# Mutations in a minibinder against dephospho-CoA kinase

Target, dephospho-CoA kinase from the Terrabacteria group: MTKTRGRRALALVGMPGAGKSVCAKHLESLGFFQFRFGGIVVREVLGRSWPLTPENERIVREELRAKDGMAAIAKQAIPVLREALEEHPNIVIDGLYSWSEYKLLRKELDAELIVVAVISERRVRYDRLARRKERPLSEDEAESRDYAEIEKLEKGGPIAIADFVLVNNGKRKKLIKKLDRLIEKLDFEPK

Starting binder, 63 residues: NEEEEELEEEIKGLSLEELIKRLLRVINVVVNYGGLLTKEEIAKGKSQMRVYARMIIKKIREQ

A model of the two together, with the target as the first chain:
């Protein structure tokens, strides 16, 4: 007998400024357990008894990838994700960016991986990034970040093959309504 | 303990602002990643929180 016929994980993907964090927070408020890939790096820093700093997190991330490749963090995440799927009816994955990580999860995770792309026009995203309160980005910085995420993090692949798309060129409330309709359509259990 | 003493020596020269930023980072990790962390890893995070809080209080008292 299969043990996880109804097990599903929702992965949010999208370029900076598209609205993924709004979606993730909303799903969390609906009872989704948010699995953050960045937690794998933080665990390793703490396991080494190192202070939690951006520099130590960068060192660990680079070491893991040098040892096990672009899917290194996903390799370590899989057993933790399996445990989370046993404990939580609804999971949203945050921080799954790399094509290599997507392929590994698709192959090794014994759950349905539903990819939801949050898509906004580039001009709209850059305007949001320029106007945000924390670390506003110039147009040149936003473009540089897009290039780095595509080239260094392999981010384009999961977005390109998303199972569902949420277009977000307007207000936050409209995005949330679209997300609610998608969740209802997919028949995710509340809680 | 030895890990706390090592951290204390490492952060001695940080400004009050830098100490507060580091404390907030560790708090954020324990709160938002706690479901991913083992009890031992959470304890290490809390240990770092204590060291930062102690140093912040010390710097405030020295002003």
């Amino acid at each position: 007998m299969t043990k996880t016929r109804g097990r599903r994980a929702l992965a949010l993907v999208g370029m900076p400024g598209a609205g993924k964090s709004v979606c993730a927070k909303h799903l969390e408020s609906l009872g989704f357990f948010q699995f953050r890939f960045g937690g794998i790096v933080v665990r390793e820093v703490l396991g080494r008894s190192w202070p939690l700093t951006p520099e130590n997190e960068r060192i660990v991330r680079e070491e893991l990838r040098a040892k096990d490749g672009m899917a290194a963090i996903a390799k370590q995440a899989i057993p933790v994700l399996r445990e989370a799927l046993e404990e939580h009816p609804n999971i949203v994955i945050d921080g799954l960016y790399s094509w290599s990580e997507y392929k590994l999860l698709r192959k090794e995770l014994d759950a349905e991986l539903i990819v939801v792309a949050v898509i906004s026009e580039r001009r709209v995203r850059y305007d949001r990034l320029a106007r945000r309160k924390e670390r506003p980005l110039s147009e040149d910085e936003a473009e540089s970040r897009d290039y780095a995420e595509i080239e260094k993090l392999e981010k384009g692949g999961p977005i390109a093959i998303a199972d569902f798309v949420l277009v977000n060129n307007g207000k936050r409330k409209k995005l949330i309504k679209k997300l609610d309709r998608l969740i209802e359509k997919l028949d995710f259990e509340p809680k | 303990n030895e890990e706390e003493e090592e951290l204390e020596e490492e952060i001695k020269g940080l400004s009050l602002e830098e100490l507060i930023k580091r404390l907030l980072r560790v708090i954020n990790v324990v709160v938002n990643y706690g479901g991913l962390l083992t009890k031992e890893e959470i304890a290490k995070g809390k240990s770092q929180m204590r060291v930062y809080a102690r140093m912040i209080i010390k710097k405030i008292r020295e002003q």

The site ran from target Phe33 to Glu57. It comprised a strand ending at Arg36, a helix from Gly38 to Gly47, a loop from Ser49 to Thr53, and the start of the next helix. The binder's second helix lay across this surface, while its first and third helices met the loop, and the third also reached target Arg43 and Leu46.

All structures and outcomes were computed, and none was measured at the bench. Each trial started from the parent, meaning the best design up to that point.

## Trial 1: Q48I

The predicted effect of Q48I on binding was strongly unfavorable. Binder Gln48, in helix 3, had hydrogen-bonded to the backbone of target Trp50 and Leu52 while resting against Pro51. An isoleucine side chain cannot make such bonds, which may be why the variant could not be placed reliably on the target.

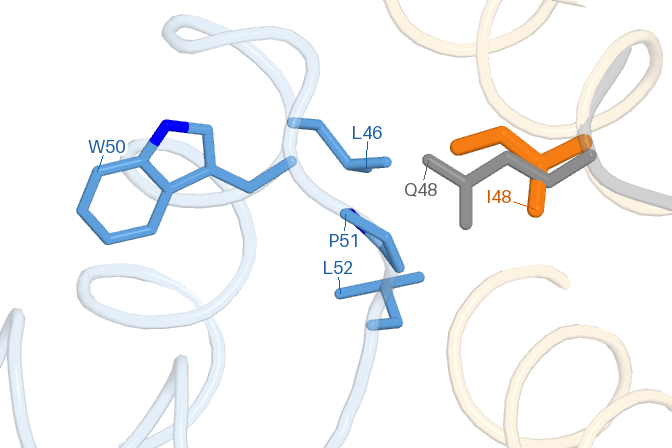
Q48I overlaid on the parent's pose, with the old side chain gray, the new one orange, and target Leu46, Trp50, Pro51 and Leu52 blue. The close-ups each come from a single predicted structure, whose polar contacts are dashed; only those that persist from model to model count as bonds in the text.

## Trial 2: Y52K

The complex bearing Y52K was predicted to be much looser than the parent's. Binder Tyr52, in helix 3, had only grazed target Pro51, yet the lysine variant had no dependable binding mode. So slight a contact did not explain the loss.

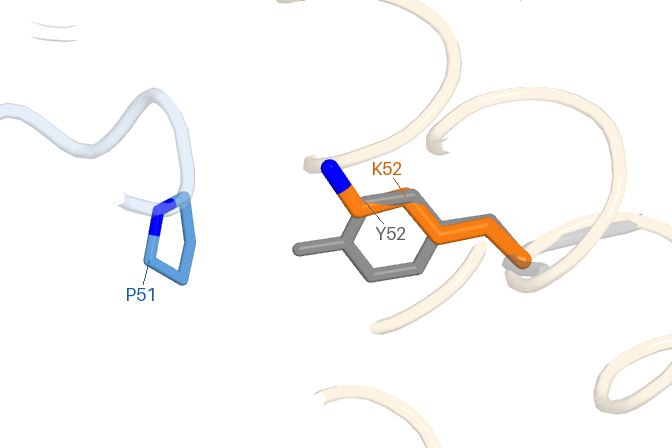
Y52K overlaid on the parent's pose beside target Pro51.

## Trial 3: L37F

Modelled binding strength for L37F seemed level with the parent's. Binder Leu37, in the loop between helices 2 and 3, lay against target Arg43 and Leu46. Phenylalanine kept those contacts and reached target Val42, as did binder Tyr33, while binder Lys44 lost its packing against Leu46. The larger hydrophobic group apparently fitted without net benefit, and it was not kept.

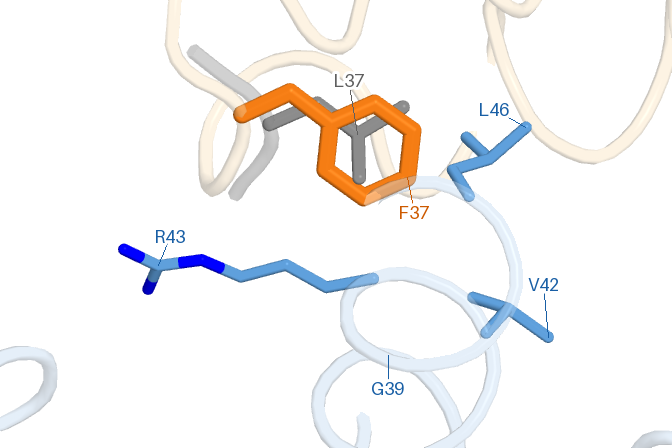
L37F with target Gly39, Val42, Arg43 and Leu46.

## Trial 4: Q48L

With Q48L, predicted binding deteriorated versus the parent. Leucine touched target Ser49, Trp50 and Pro51, but the glutamine's hydrogen bonds were gone and the binder sat differently. Nonpolar contact with this loop seemed a poor substitute for bonding to its backbone.

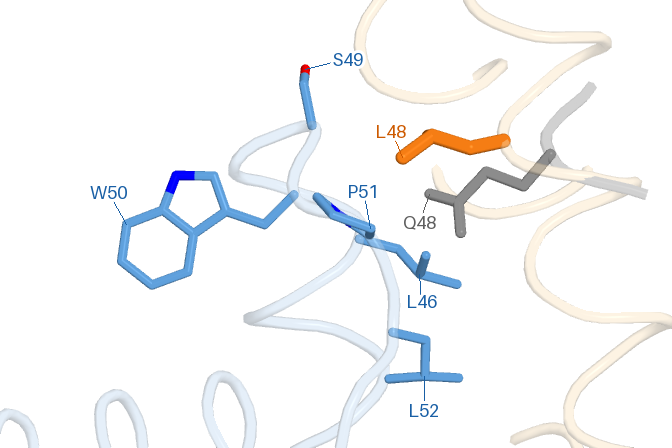
Q48L with target Leu46 and Ser49 through Leu52.

## Trial 5: E41D

E41D was computed to be highly unfavorable for binding. Binder Glu41, in helix 3, had formed a salt bridge with target Arg43 and leaned on both Arg43 and Leu46. The variant gave no trustworthy complex. Aspartate keeps the charge but is one methylene shorter, so reach probably mattered.

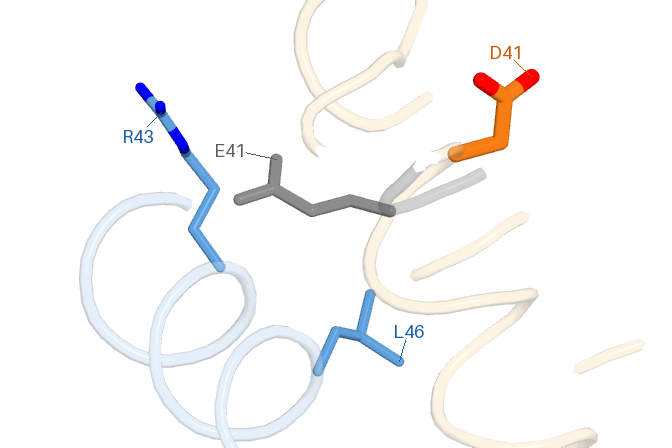
E41D overlaid on the parent's pose near target Arg43 and Leu46.

## Trial 6: L23F+Q48M

The binder carrying L23F+Q48M was expected to form a far looser complex than the parent. Position 23, in helix 2, had no consistent target contact with either side chain. Binder Met48 lay against target Leu46 instead of bonding to the loop, and binder Lys44 lost its packing on Leu46. The contacts pointed to position 48, though this trial alone could not separate the mutations.

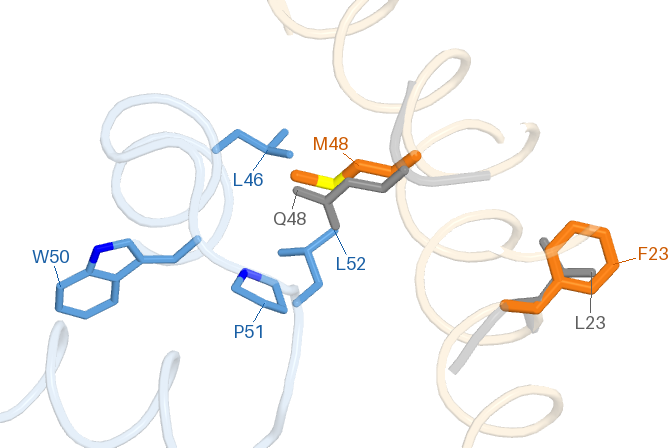
L23F+Q48M with target Leu46, Trp50, Pro51 and Leu52.

## Trial 7: Q48M

Predicted binding strength for Q48M alone was far lower than the parent's. No reliable placement emerged, so this mutation was damaging even without L23F. Isoleucine, leucine and methionine all lack glutamine's amide, supporting the inference that its hydrogen bonds anchored the binder to the target loop.

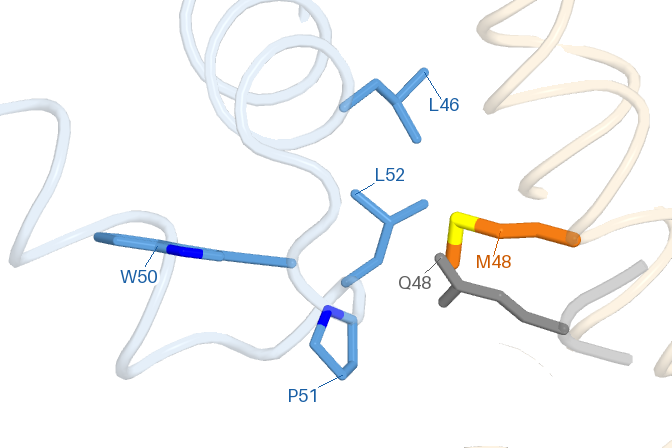
Q48M with target Leu46, Trp50, Pro51 and Leu52.

## Trial 8: K44N

With K44N, computed binding fell sharply from the parent's. Binder Lys44, in helix 3, had run along target Leu46 and hydrogen-bonded to Ser49. The variant's position on the target was uncertain. Asparagine, short and uncharged, probably could not serve both roles.

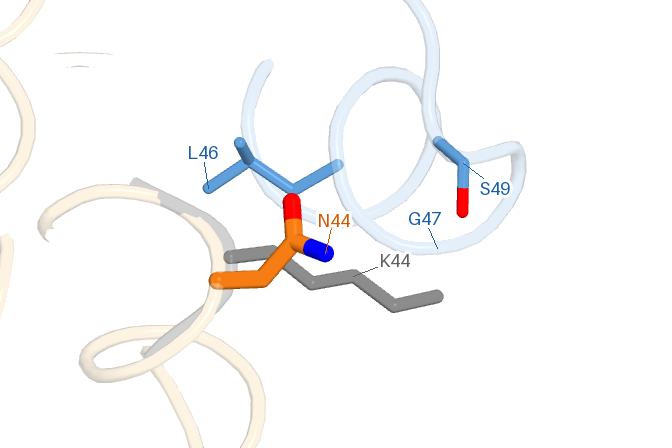
K44N overlaid on the parent's pose near target Leu46, Gly47 and Ser49.

## Trial 9: L36K

The modelled effect of L36K was very unfavorable for binding. Binder Leu36, at the end of helix 2, had nestled against target Phe35 and Gly39, and the variant found no convincing fit. A positive charge may have been costly to bury there, especially near target Arg36 and Arg43.

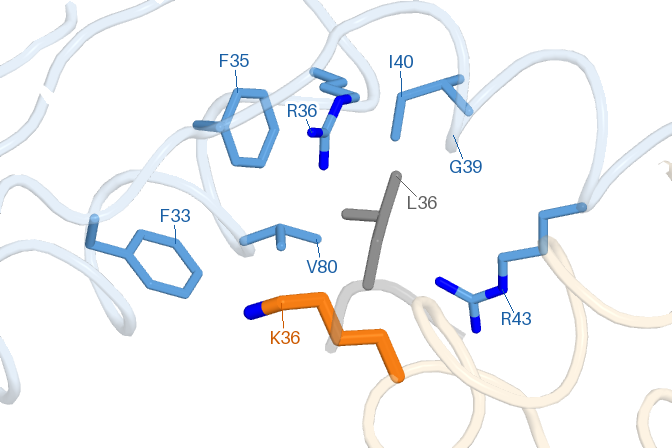
L36K with target residues including Phe35, Arg36, Gly39 and Arg43.

## Trial 10: E10M+L36Q

The complex bearing E10M+L36Q was predicted to be tighter than the parent's. In helix 1, binder Glu10 had scarcely reached target Pro51, whereas methionine settled against its nonpolar ring. Binder Gln36 kept contact with target Phe35, gave up Gly39, and lay against Arg36, hydrogen-bonding to its backbone. Elsewhere, binder Arg25 gained contact with target Pro54, and binder Tyr33 with target Val42.

An amide suits exposed strand backbone, as methionine suits proline, so either mutation could have helped. Both were carried forward in the new parent.

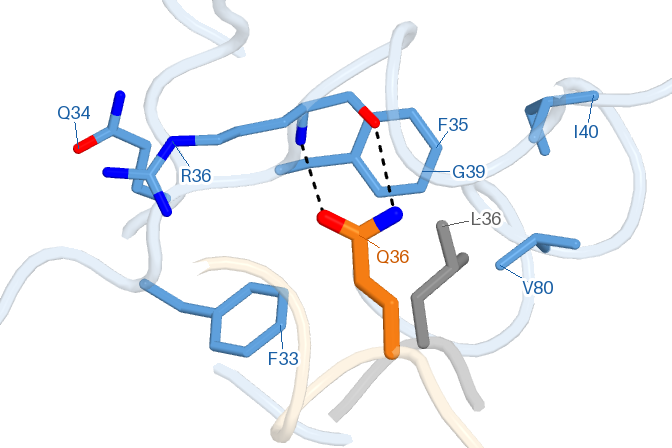
L36Q with target residues including Phe33, Gln34, Phe35, Arg36 and Gly39.

## Trial 11: N32K

Computed binding strength for N32K was much lower than this parent's. Binder Asn32, in helix 2, had touched target Arg36 and shared a backbone hydrogen bond with it. The variant could not be docked with confidence. A backbone bond need not depend on the side chain, so the contacts left the loss unexplained.

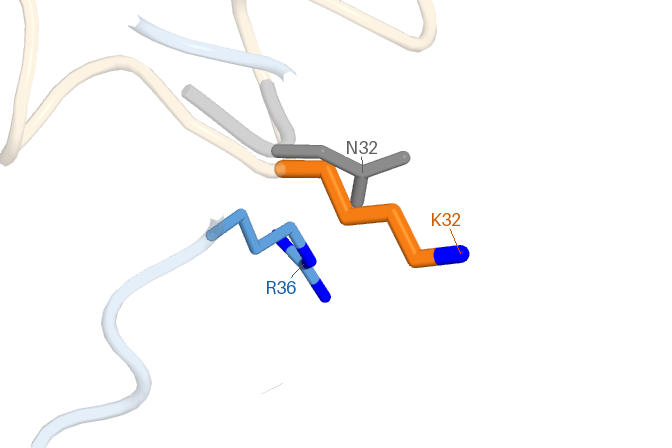
N32K overlaid on the parent's pose beside target Arg36.

## Trial 12: Y33F+Q36M

With Y33F+Q36M, predicted binding deteriorated greatly versus the parent. Binder Tyr33, in helix 2, had covered target Arg36, Gly38, Gly39 and Val42, while binder Gln36 bonded to the strand. The variant lacked both the hydroxyl and the amide, and had no well-defined placement. Losing the glutamine's hydrogen bond was a plausible cause, but neither mutation was tested alone.

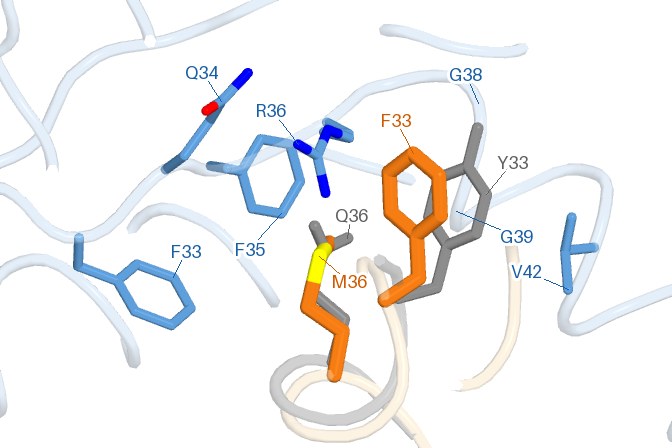
Y33F+Q36M overlaid on the parent's pose near target Phe35, Arg36, Gly38, Gly39 and Val42.

## Trial 13: R25Y

The predicted effect of R25Y was favorable for binding. Binder Arg25, in helix 2, had touched target Pro54 and formed a salt bridge with Glu57. Tyrosine spread across target Leu52, Thr53, Pro54 and Glu57, and hydrogen-bonded to Glu57. Its ring probably repaid the lost salt bridge with broader packing, while still offering the glutamate a polar partner. This variant became the parent.

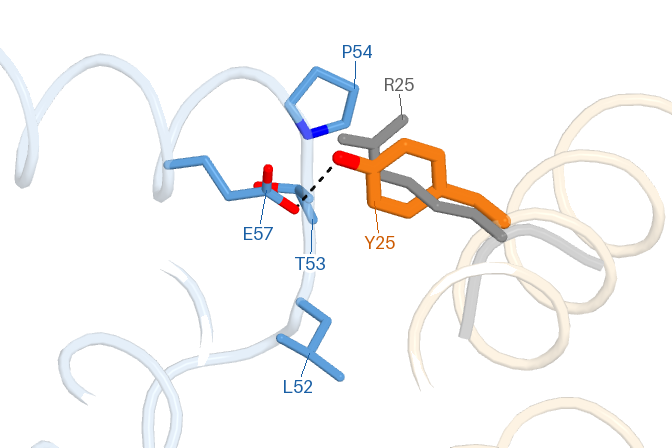
R25Y with target Leu52, Thr53, Pro54 and Glu57.

## Trial 14: M10V+Y33I

The complex with M10V+Y33I was expected to be about as tight as the parent's. Binder Val10 no longer held target Pro51, and Ile33 kept target Arg36, Gly39 and Val42 but not Gly38. Binder Val29 also lost target Leu52. Neither the methionine nor the aromatic ring seemed essential in this background, but the pair was not adopted.

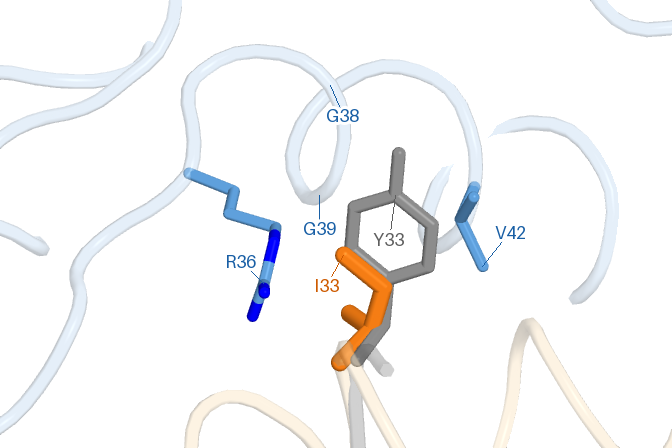
Y33I with target Arg36, Gly38, Gly39 and Val42.

## Trial 15: V29K

Modelled binding strength for V29K seemed level with the parent's. Binder Val29, in helix 2, sat against target Val42 and Leu52, whereas lysine turned to Glu57 and formed a salt bridge. The charge pair may have offset the lost hydrophobic contact. Valine was retained.

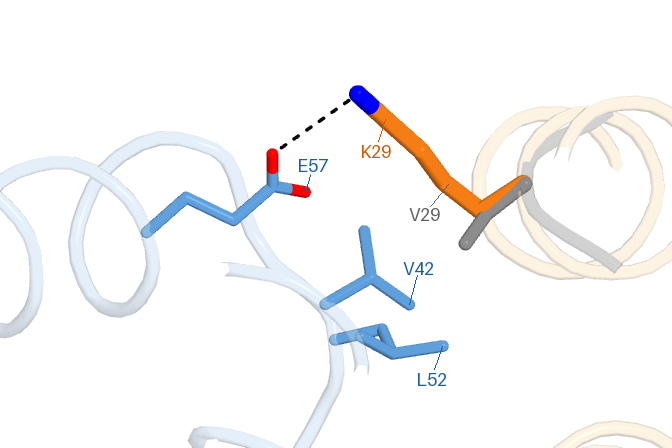
V29K with target Val42, Leu52 and Glu57.

## Trial 16: Y25R+L37T

With Y25R+L37T, computed binding dropped far below the parent's. Binder Arg25 regained its salt bridge to target Glu57 but lost the tyrosine's packing. Binder Thr37 touched target Arg43 without reaching Leu46, and binder Lys44 moved its hydrogen bond from the backbone of target Leu46 to that of Gly47. Reversing R25Y probably explained part of the loss, and the small, polar threonine may have added to it.

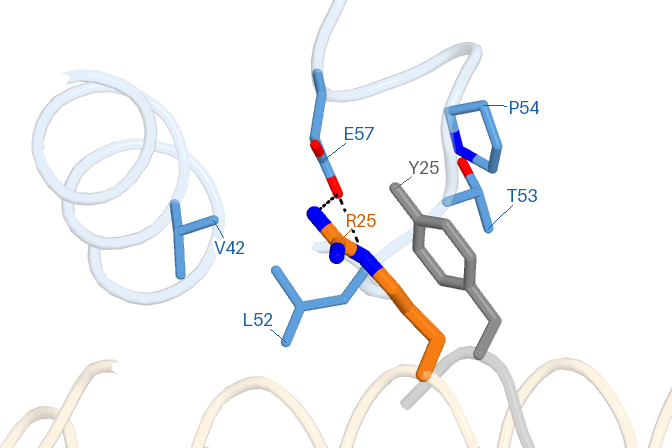
Y25R with target Val42, Leu52, Thr53, Pro54 and Glu57.

## Trial 17: E3Y+K44R

E3Y+K44R was predicted to be neutral for binding. In helix 1, binder Tyr3 stayed against target Ser49 but lacked the glutamate's hydrogen bond. Binder Arg44 reproduced the lysine's packing and hydrogen bonds at target Leu46 and Ser49, suggesting that either long, basic side chain could serve. The parent was unchanged.

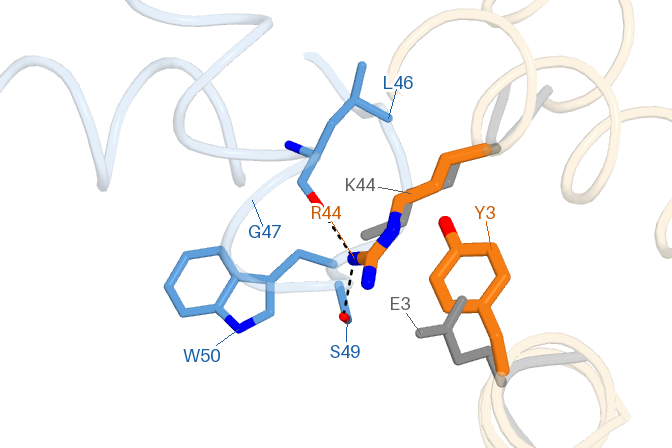
E3Y+K44R with target Leu46, Gly47, Ser49 and Trp50.

## Trial 18: N32K

On this parent, the complex bearing N32K was predicted to be about equally tight. Binder Lys32 preserved the packing and backbone hydrogen bond with target Arg36, but it was not kept. Only R25Y distinguished this parent from that of trial 11, so binder Tyr25 may have steadied the interface enough to tolerate the lysine.

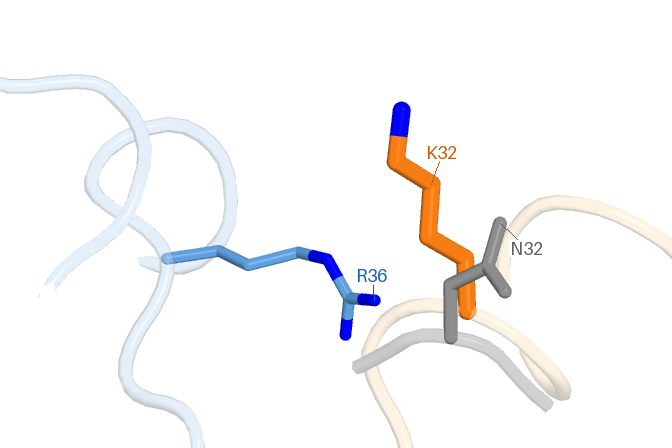
N32K beside target Arg36.

## The final design and what the target wants

The best design carried E10M+R25Y+L36Q. It had a confidently modelled interface and was predicted to bind far better than the starting binder.

Final binder: NEEEEELEEMIKGLSLEELIKRLLYVINVVVNYGGQLTKEEIAKGKSQMRVYARMIIKKIREQ

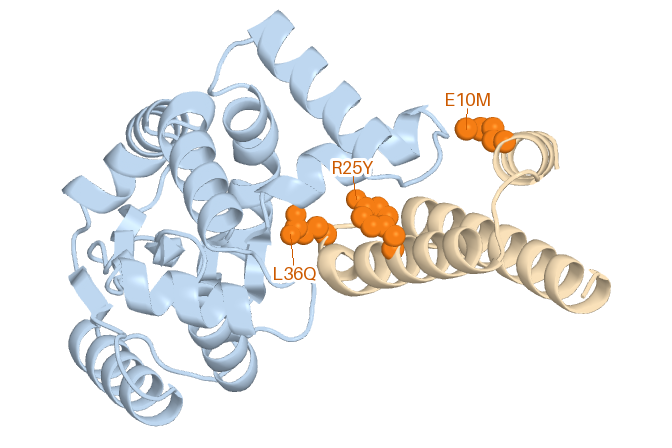
The final complex, with the target pale blue, the binder pale orange, and the side chains changed by E10M+R25Y+L36Q as orange spheres.

The predictions favored polar side chains that reached the target's exposed backbone: binder Gln48 at the loop around Trp50 and Leu52, and Gln36 at the strand, although Gln36 was only introduced together with Met10. They also favored tyrosine at binder position 25, covering target Leu52 to Pro54 and bonding to Glu57. Along the target helix, they preferred a sizeable hydrophobic residue at binder position 37, glutamate at 41 for target Arg43, and a long, basic residue at 44 for target Leu46 and Ser49.

Binder positions 3, 10, 29 and 33 accepted some substitutions once Tyr25 was present, and lysine at 32 depended on the background. The predictions argued against nonpolar replacements for binder Gln48, shorter side chains at 41 or 44, and lysine at 36 or 52.